An aspartate sits on one of this target's beta strands, a negative charge in a site that also offers hydrophobic valines, isoleucines and a leucine. The target is a Candidatus Micrarchaeota protein containing the nickel-binding C-terminal domain of the transcription factor NikR, and the design is a 64-residue minibinder.

Target sequence: MEIISVSMDKGQLAELDRIQEKLGFGSRSKLLRATIDSMLNEYNVLESRRGHTDAVFTVTHASHGADSLSRLLNEFEDVIKTEVHQHHKSICLRVLISCGDAKRVKELFSHLKRTKGIRSVQVSVL

Starting binder: NDPNEPAIIDLRMIDFNGKTTYYTIDATGKTPELTIRRDGDYLIITLRVGKEVYTNIVPAPPQQ

Computed backbone of the complex, before any changes:
């Protein structure tokens, strides 16, 4: 077993401790390992797909100044068959239902993760 | 959604013919429900907002 050190800001640490206590992981280390395993599973499920793939992306971002996201979504019109965009004060939620070739769906995921102004991206392969 | 706080949903759908349809939906005081169901080689995508129902049907075959 190798030991590594990570730095986290105060707000992230507070949320980590809250979740660790609520869900009963027993330690920060166990929660972090569970979180890493969850991310790896999500990535590996999509990465393993070949041919036609259907996936749902759940994206949160700031309400204004998300022009680069709009341009990205236009570039992927070929696969994004339904978009639900819910507006709240300072935060927008977009649910993107993508249907198409796995290569295009993976490209969409990669670009979403890199887009400025995005607070979170979650993917679920159908 | 809080009935005292405006809630707007912009819905974009592209059907099997490539036709794009846009809706702007007042979801104030409503809980929107999005469901996705597979039916053969199609996905049926339904958004319900109160008594209003919006449905998109898209091809989603498993292909080689």
């Amino acid at each position: 077993m190798e030991i590594i050190s990570v730095s986290m800001d105060k707000g992230q640490l507070a949320e980590l401790d809250r979740i660790q206590e609520k869900l009963g992981f027993g330690s920060r280390s166990k929660l972090l390992r569970a979180t890493i395993d969850s991310m790896l599973n999500e990535y590996n499920v999509l990465e393993s797909r070949r041919g036609h793939t259907d996936a749902v992306f759940t994206v949160t971002h700031a309400s204004h100044g998300a022009d680069s996201l709009s341009r990205l979504l236009n570039e992927f019109e070929d696969v994004i068959k339904t978009e639900v965009h819910q507006h709240h004060k300072s935060i927008c939620l977009r649910v993107l239902i993508s249907c198409g070739d796995a290569k295009r769906v993976k490209e969409l995921f990669s670009h979403l993760k890199r887009t400025k102004g995005i607070r979170s991206v979650q993917v679920s392969v159908l | 959604n809080d009935p005292n706080e405006p809630a707007i949903i912009d819905l974009r759908m592209i059907d099997f013919n490539g036709k794009t349809t846009y809706y702007t939906i007042d979801a104030t005081g409503k809980t929107p429900e999005l469901t996705i169901r597979r039916d053969g080689d199609y996905l049926i995508i339904t958004l319900r907002v109160g008594k209003e129902v919006y449905t998109n049907i898209v091809p989603a075959p498993p292909q080689q």

Every structure and every effect on binding here is computed rather than measured.

At the start, binder I8, D10, R12 and I14 pair backbone to backbone with target H87, H85, E83 and K81. Binder L34, I36 and I45 cover target T82, V84, V95 and I97, while binder R38 forms a salt bridge with the aspartate, target D54. Each variant makes replacements in the parent, the best binder so far, and is compared with it.

The variant with D to M at position 10 and L to R at position 11 is predicted to bind far less tightly than the parent. No reliable pose emerges. Methionine gives up the carboxylate that hydrogen-bonds to target H87, and arginine may force a charge against target V84, so either could be responsible.

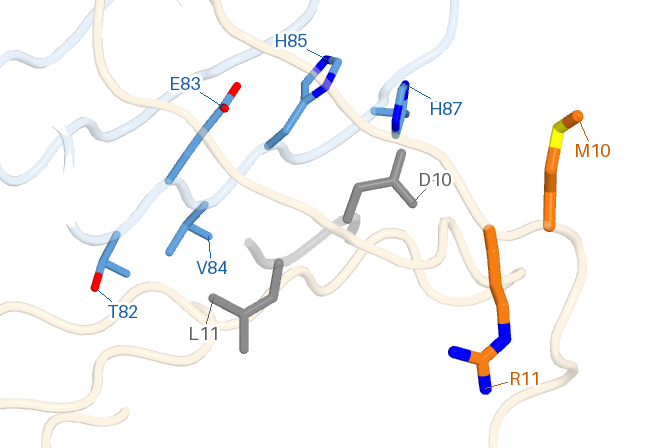
D to M at position 10 and L to R at position 11, overlaid on the parent's pose near target V84, H85 and H87, with old side chains gray, new ones orange and target residues blue. The close-ups each come from a single predicted structure, whose polar contacts are dashed; the description keeps to bonds found in a majority of the models.

Introducing I to Y at position 14 and P to L at position 32 is expected to weaken binding greatly. The binder cannot be placed with confidence. Its I14 rests against target K81 in the parent, where a ring may not fit, though losing the proline could also disturb a loop.

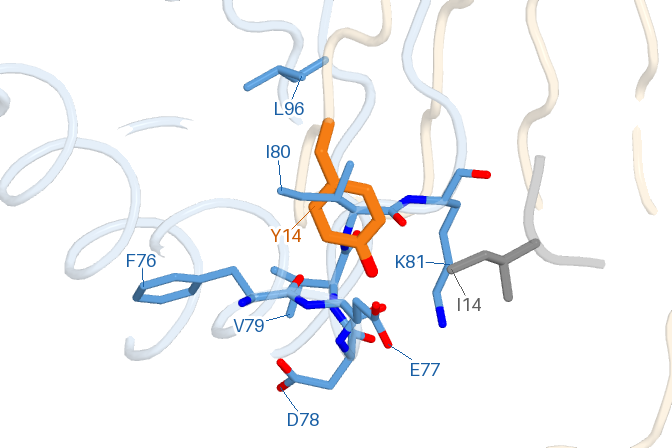
I to Y at position 14, overlaid on the parent's pose near target E77, I80 and K81.

For A to E at position 7 with I to M at position 14, the prediction is favorable, and this becomes the parent. Where alanine only grazes target H87, glutamate hydrogen-bonds to target H88. Methionine preserves the contacts with target K81. Binder R12 gains a hydrogen bond to the backbone of target I80, while binder N1 and E5 lose polar links to target Q86 and K89.

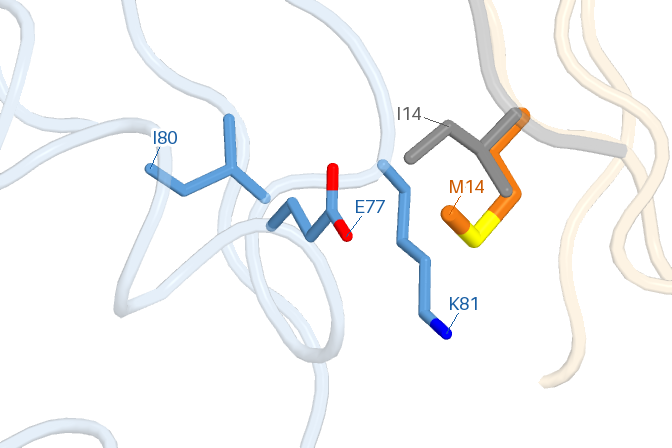
I to M at position 14, with target E77, I80 and K81.

Set against this parent, E to M at position 7 with P to I at position 32 is computed to underperform badly. There is no dependable pose to inspect. Methionine presumably forfeits the hydrogen bond to target H88, and the loop again loses its proline.

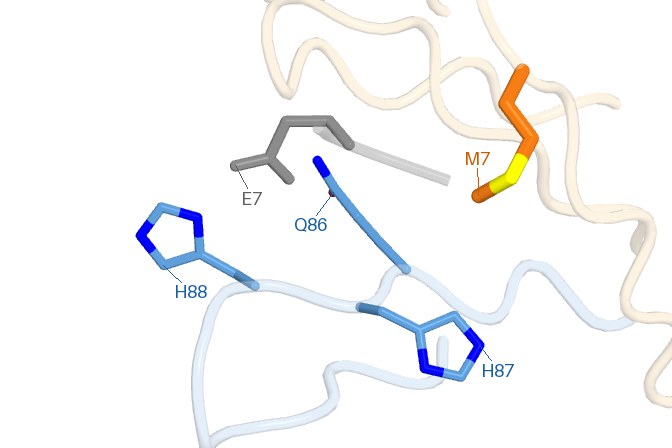
E to M at position 7, overlaid on the parent's pose near target Q86, H87 and H88.

A binder carrying E to D at position 5 and L to Q at position 43 falls far behind in predicted binding. Position 5 still touches target K89. Glutamine hydrogen-bonds to target D54 where leucine simply leans against it, and binder R38 loses its salt bridge. The new polar partner may be displacing a more valuable one.

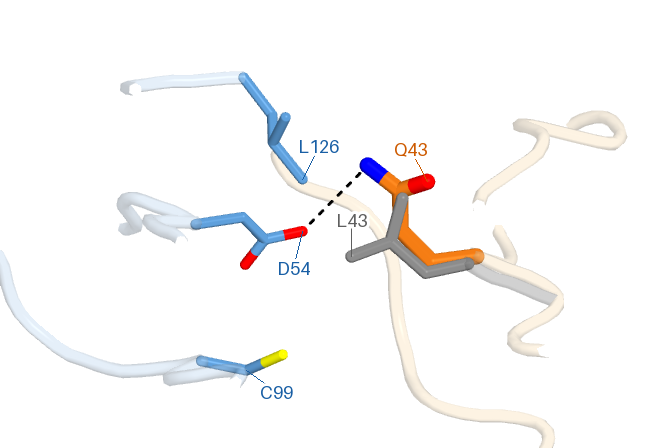
L to Q at position 43, with target D54, C99 and L126.

With L to A at position 43 and A to L at position 60, modelled binding worsens sharply. Alanine 43 no longer reaches target D54, while the new leucine does, and binder I45 loses contact with target T82. Bulk supplied from the loop apparently cannot stand in for bulk on the strand.

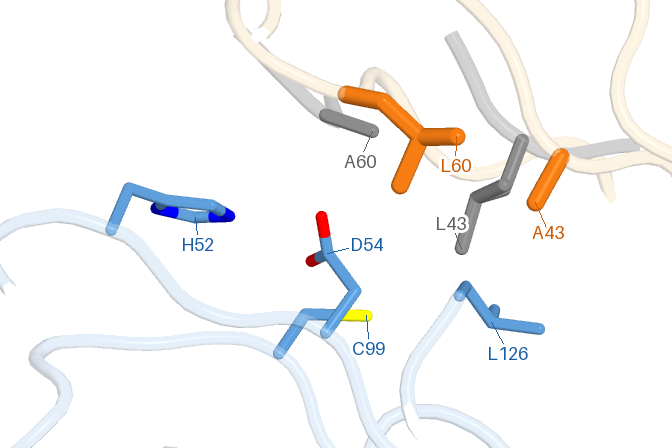
L to A at position 43 and A to L at position 60, with target H52 and D54.

The variant with I to Y at position 36 and R to W at position 38 is predicted to bind less tightly. Position 36 trades target I97 for V56 and L126, and tryptophan also settles against target L126. This aromatic packing seems a poor exchange for the old fit and the salt bridge to target D54.

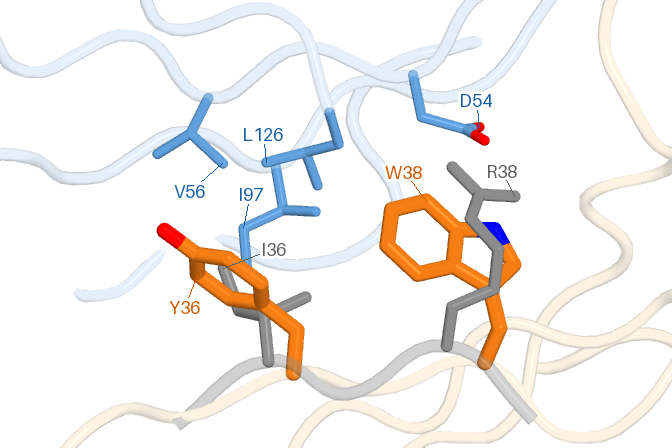
I to Y at position 36 and R to W at position 38, with target D54, V56, I97 and L126.

Introducing I to Q at position 36 and Q to I at position 63 is expected to weaken binding. Position 36 shifts from target I97 to L126, and position 63 loses its hydrogen bond to target R49. Both look mismatched: an amide meets a hydrophobic surface, and a hydrocarbon meets a polar one.

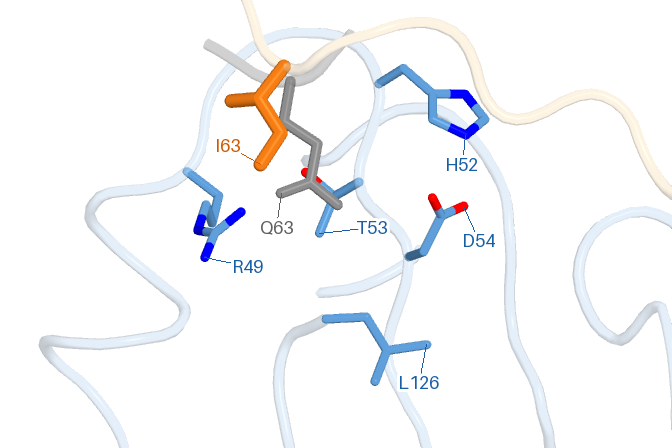
Q to I at position 63, with target R49 and H52.

For K to D at position 51 with A to S at position 60, the computed effect is favorable, and both are carried forward. Serine's small hydroxyl hydrogen-bonds to target D54, which alanine hardly reaches, and binder R38 keeps its bridge. Binder R12 and L34 also gain contacts with target E77 and I97, respectively. Position 51 has no lasting contact either way, making serine the likelier contributor.

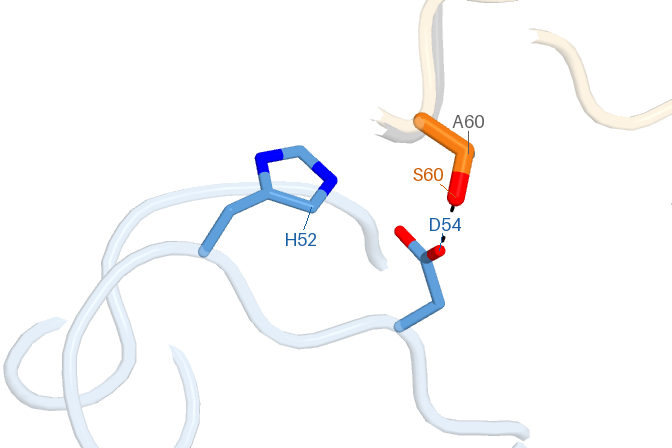
A to S at position 60, with target H52 and D54.

Compared with the new parent, I to L at position 9 with Q to N at position 63 is a predicted near tie, so the parent stays. Leucine keeps the contact with target Q86. Asparagine hydrogen-bonds to the backbone of target R50 and binder R12 gains a salt bridge to target E83, perhaps offsetting contacts lost at target H87, H88 and K89.

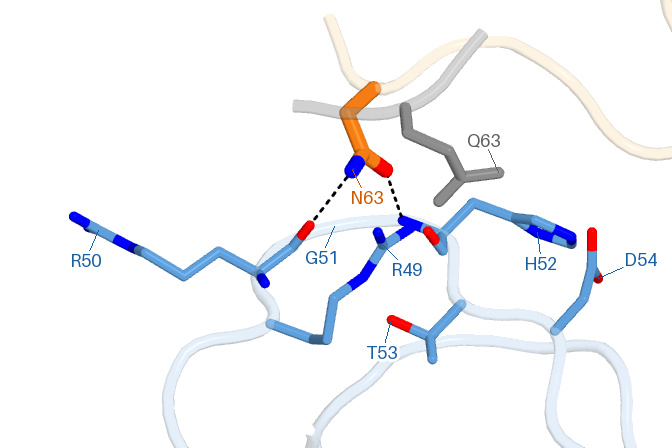
Q to N at position 63, with target R49, R50 and H52.

A binder carrying E to Y at position 5, E to K at position 7 and P to T at position 59 outperforms the parent in modelled binding and takes its place. Tyrosine maintains contact with target K89. Lysine lies against target Q86 and H88, replacing a hydrogen bond with packing that may suit its long side chain. Threonine only skims target H52 and C99.

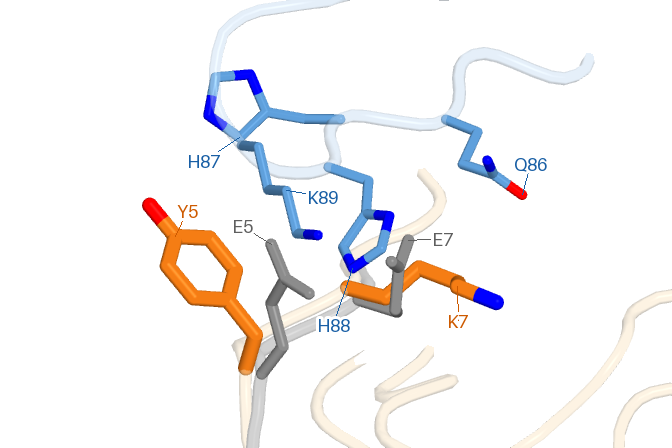
E to K at position 7 and E to Y at position 5, with target Q86, H88 and K89.

With K to H at position 7 and R to F at position 12, predicted binding worsens. Histidine stays against target H88 and hydrogen-bonds to target Q86. Phenylalanine keeps the strand pairing with target E83 but cannot supply arginine's hydrogen bond to the backbone of target I80, plausibly the costlier change.

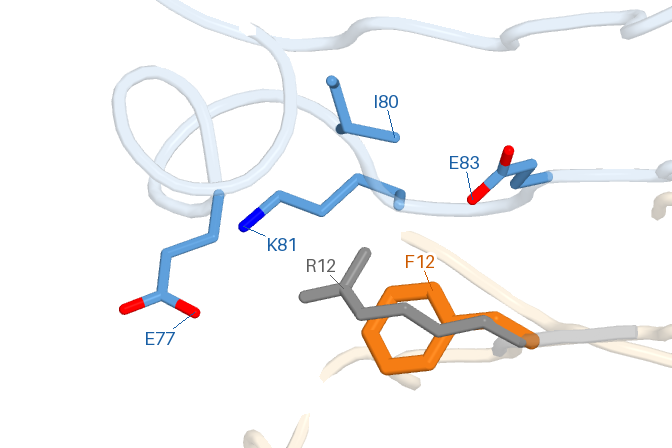
R to F at position 12, with target E77, I80 and E83.

The variant with D to S at position 10 and P to Y at position 32 is predicted to bind far less tightly. The parent pairs position 10 with target H85 and has its proline just brushing target Q86. The variant has no trustworthy pose, so contacts cannot explain the drop.

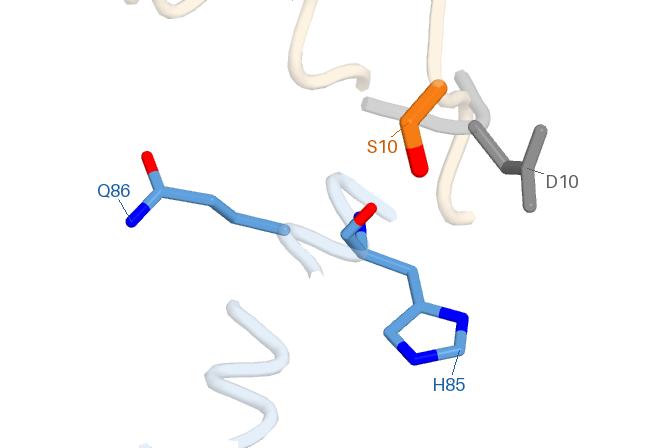
D to S at position 10, overlaid on the parent's pose near target H85 and Q86.

Introducing P to D at position 32 and R to K at position 38 is expected to weaken binding. Position 32 remains at the fringe of target Q86. Lysine keeps the positive charge yet loses the bridge to target D54, suggesting that arginine's reach and forked tip matter. Binder K7 also slips off target H88.

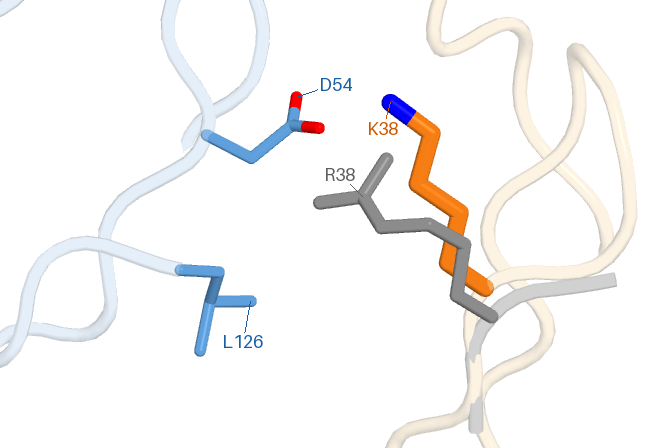
R to K at position 38, with target D54 and L126.

For Y to E at position 5 with M to I at position 14, the prediction is essentially no effect, and the parent stays. Both restore starting residues. Glutamate touches target H88 as well as K89, and isoleucine holds target K81 as methionine does. This hints that position 7 contributes to the earlier gains, though no variant isolates it.

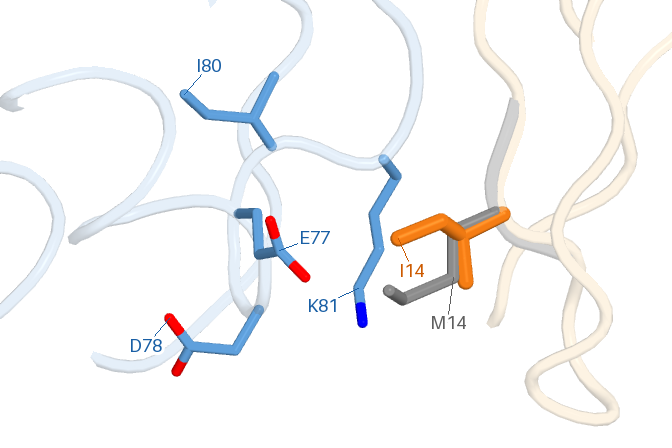
M to I at position 14, with target E77, I80 and K81.

Set against the parent, R to K at position 12, I to V at position 36 and Q to F at position 63 together are computed to underperform. Lysine swaps the hydrogen bond to target I80 for a salt bridge to target E77. The shorter valine scarcely reaches target I97 and L126, and phenylalanine loses the bond to target R49. Any of these could matter.

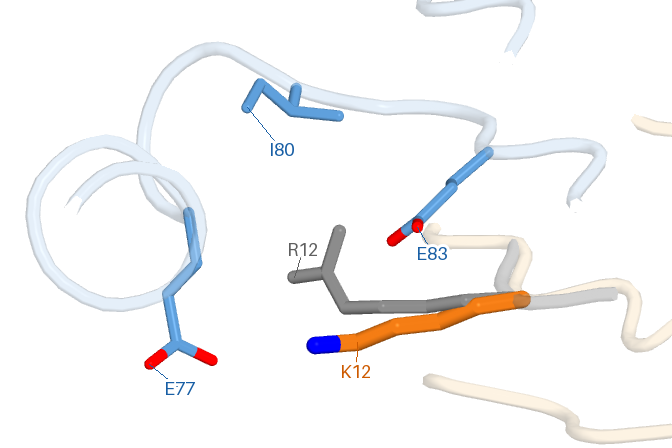
R to K at position 12, with target E77, I80 and E83.

A binder carrying P to L at position 6, I to L at position 8 and P to T at position 61 trails the parent in predicted binding. Positions 8 and 61 keep their contacts with target H87 and H52. Position 6 loses its faint contact, and binder K7 leaves target Q86 and H88, although binder Y5 gains contacts nearby. Proline 6 may help orient this loop.

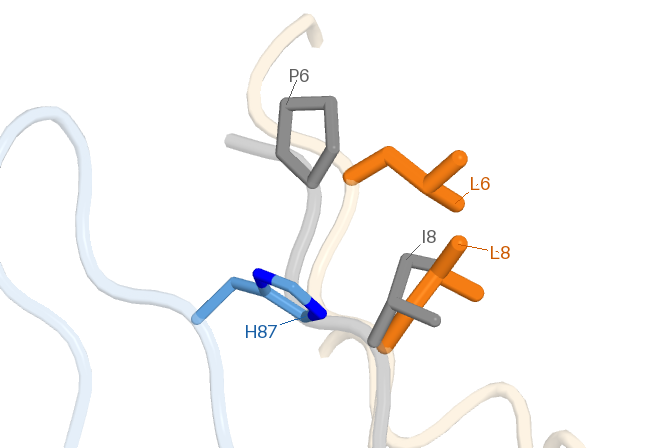
I to L at position 8 and P to L at position 6, with target H87.

With L to K at position 43 and N to L at position 56, modelled binding worsens greatly. Lysine forms a salt bridge with target D54, but binder R38 loses its own. Leucine cannot make asparagine's hydrogen bonds to target T82 and the backbone of target K81, and binder I45 also leaves T82. The new charge appears to buy little against these losses.

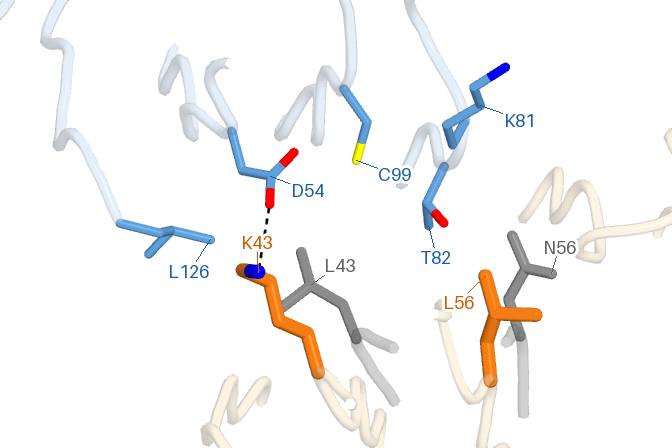
L to K at position 43 and N to L at position 56, with target D54, K81 and T82.

The best design overall carries Y5, K7, M14, D51, T59 and S60. It is predicted to bind far better than the start, with a confidently modelled interface.

Final binder: NDPNYPKIIDLRMMDFNGKTTYYTIDATGKTPELTIRRDGDYLIITLRVGDEVYTNIVTSPPQQ

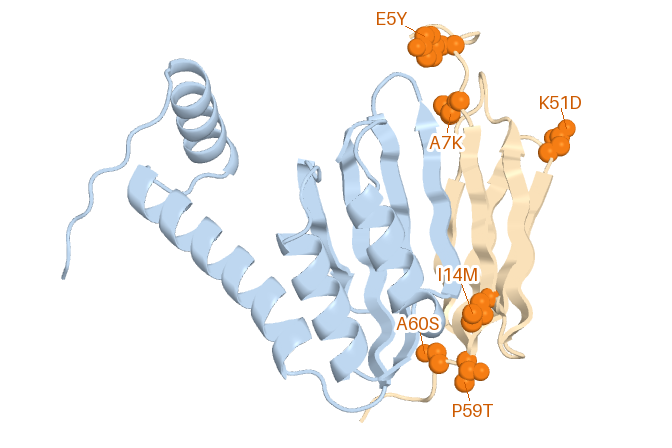
The final complex, with the target pale blue, the binder pale orange and side chains that differ from the start as orange spheres.

The predictions favor a binder whose positions 8, 10, 12 and 14 pair with the target strand from K81 to H87. Arginine at 12 and asparagine at 56 add hydrogen bonds to the target backbone, and either isoleucine or methionine suits 14. Medium hydrophobic side chains at 34, 36 and 45 cover the patch around target V95 and I97. At the edges, the preferred design puts lysine 7 against target Q86 and H88, and glutamine 63 against target R49.

Around target D54, the favored arrangement is arginine at binder position 38, leucine at 43 and serine at 60. Because replacements come in groups, the cautions are inferences: avoid polar residues at 43 that compete with R38, avoid shrinking 43, and avoid smaller, polar or aromatic residues at 36. Keep binder D10 and P32 too, since every variant that replaces the first, or puts a bulky hydrophobic residue at the second, loses a reliable predicted pose.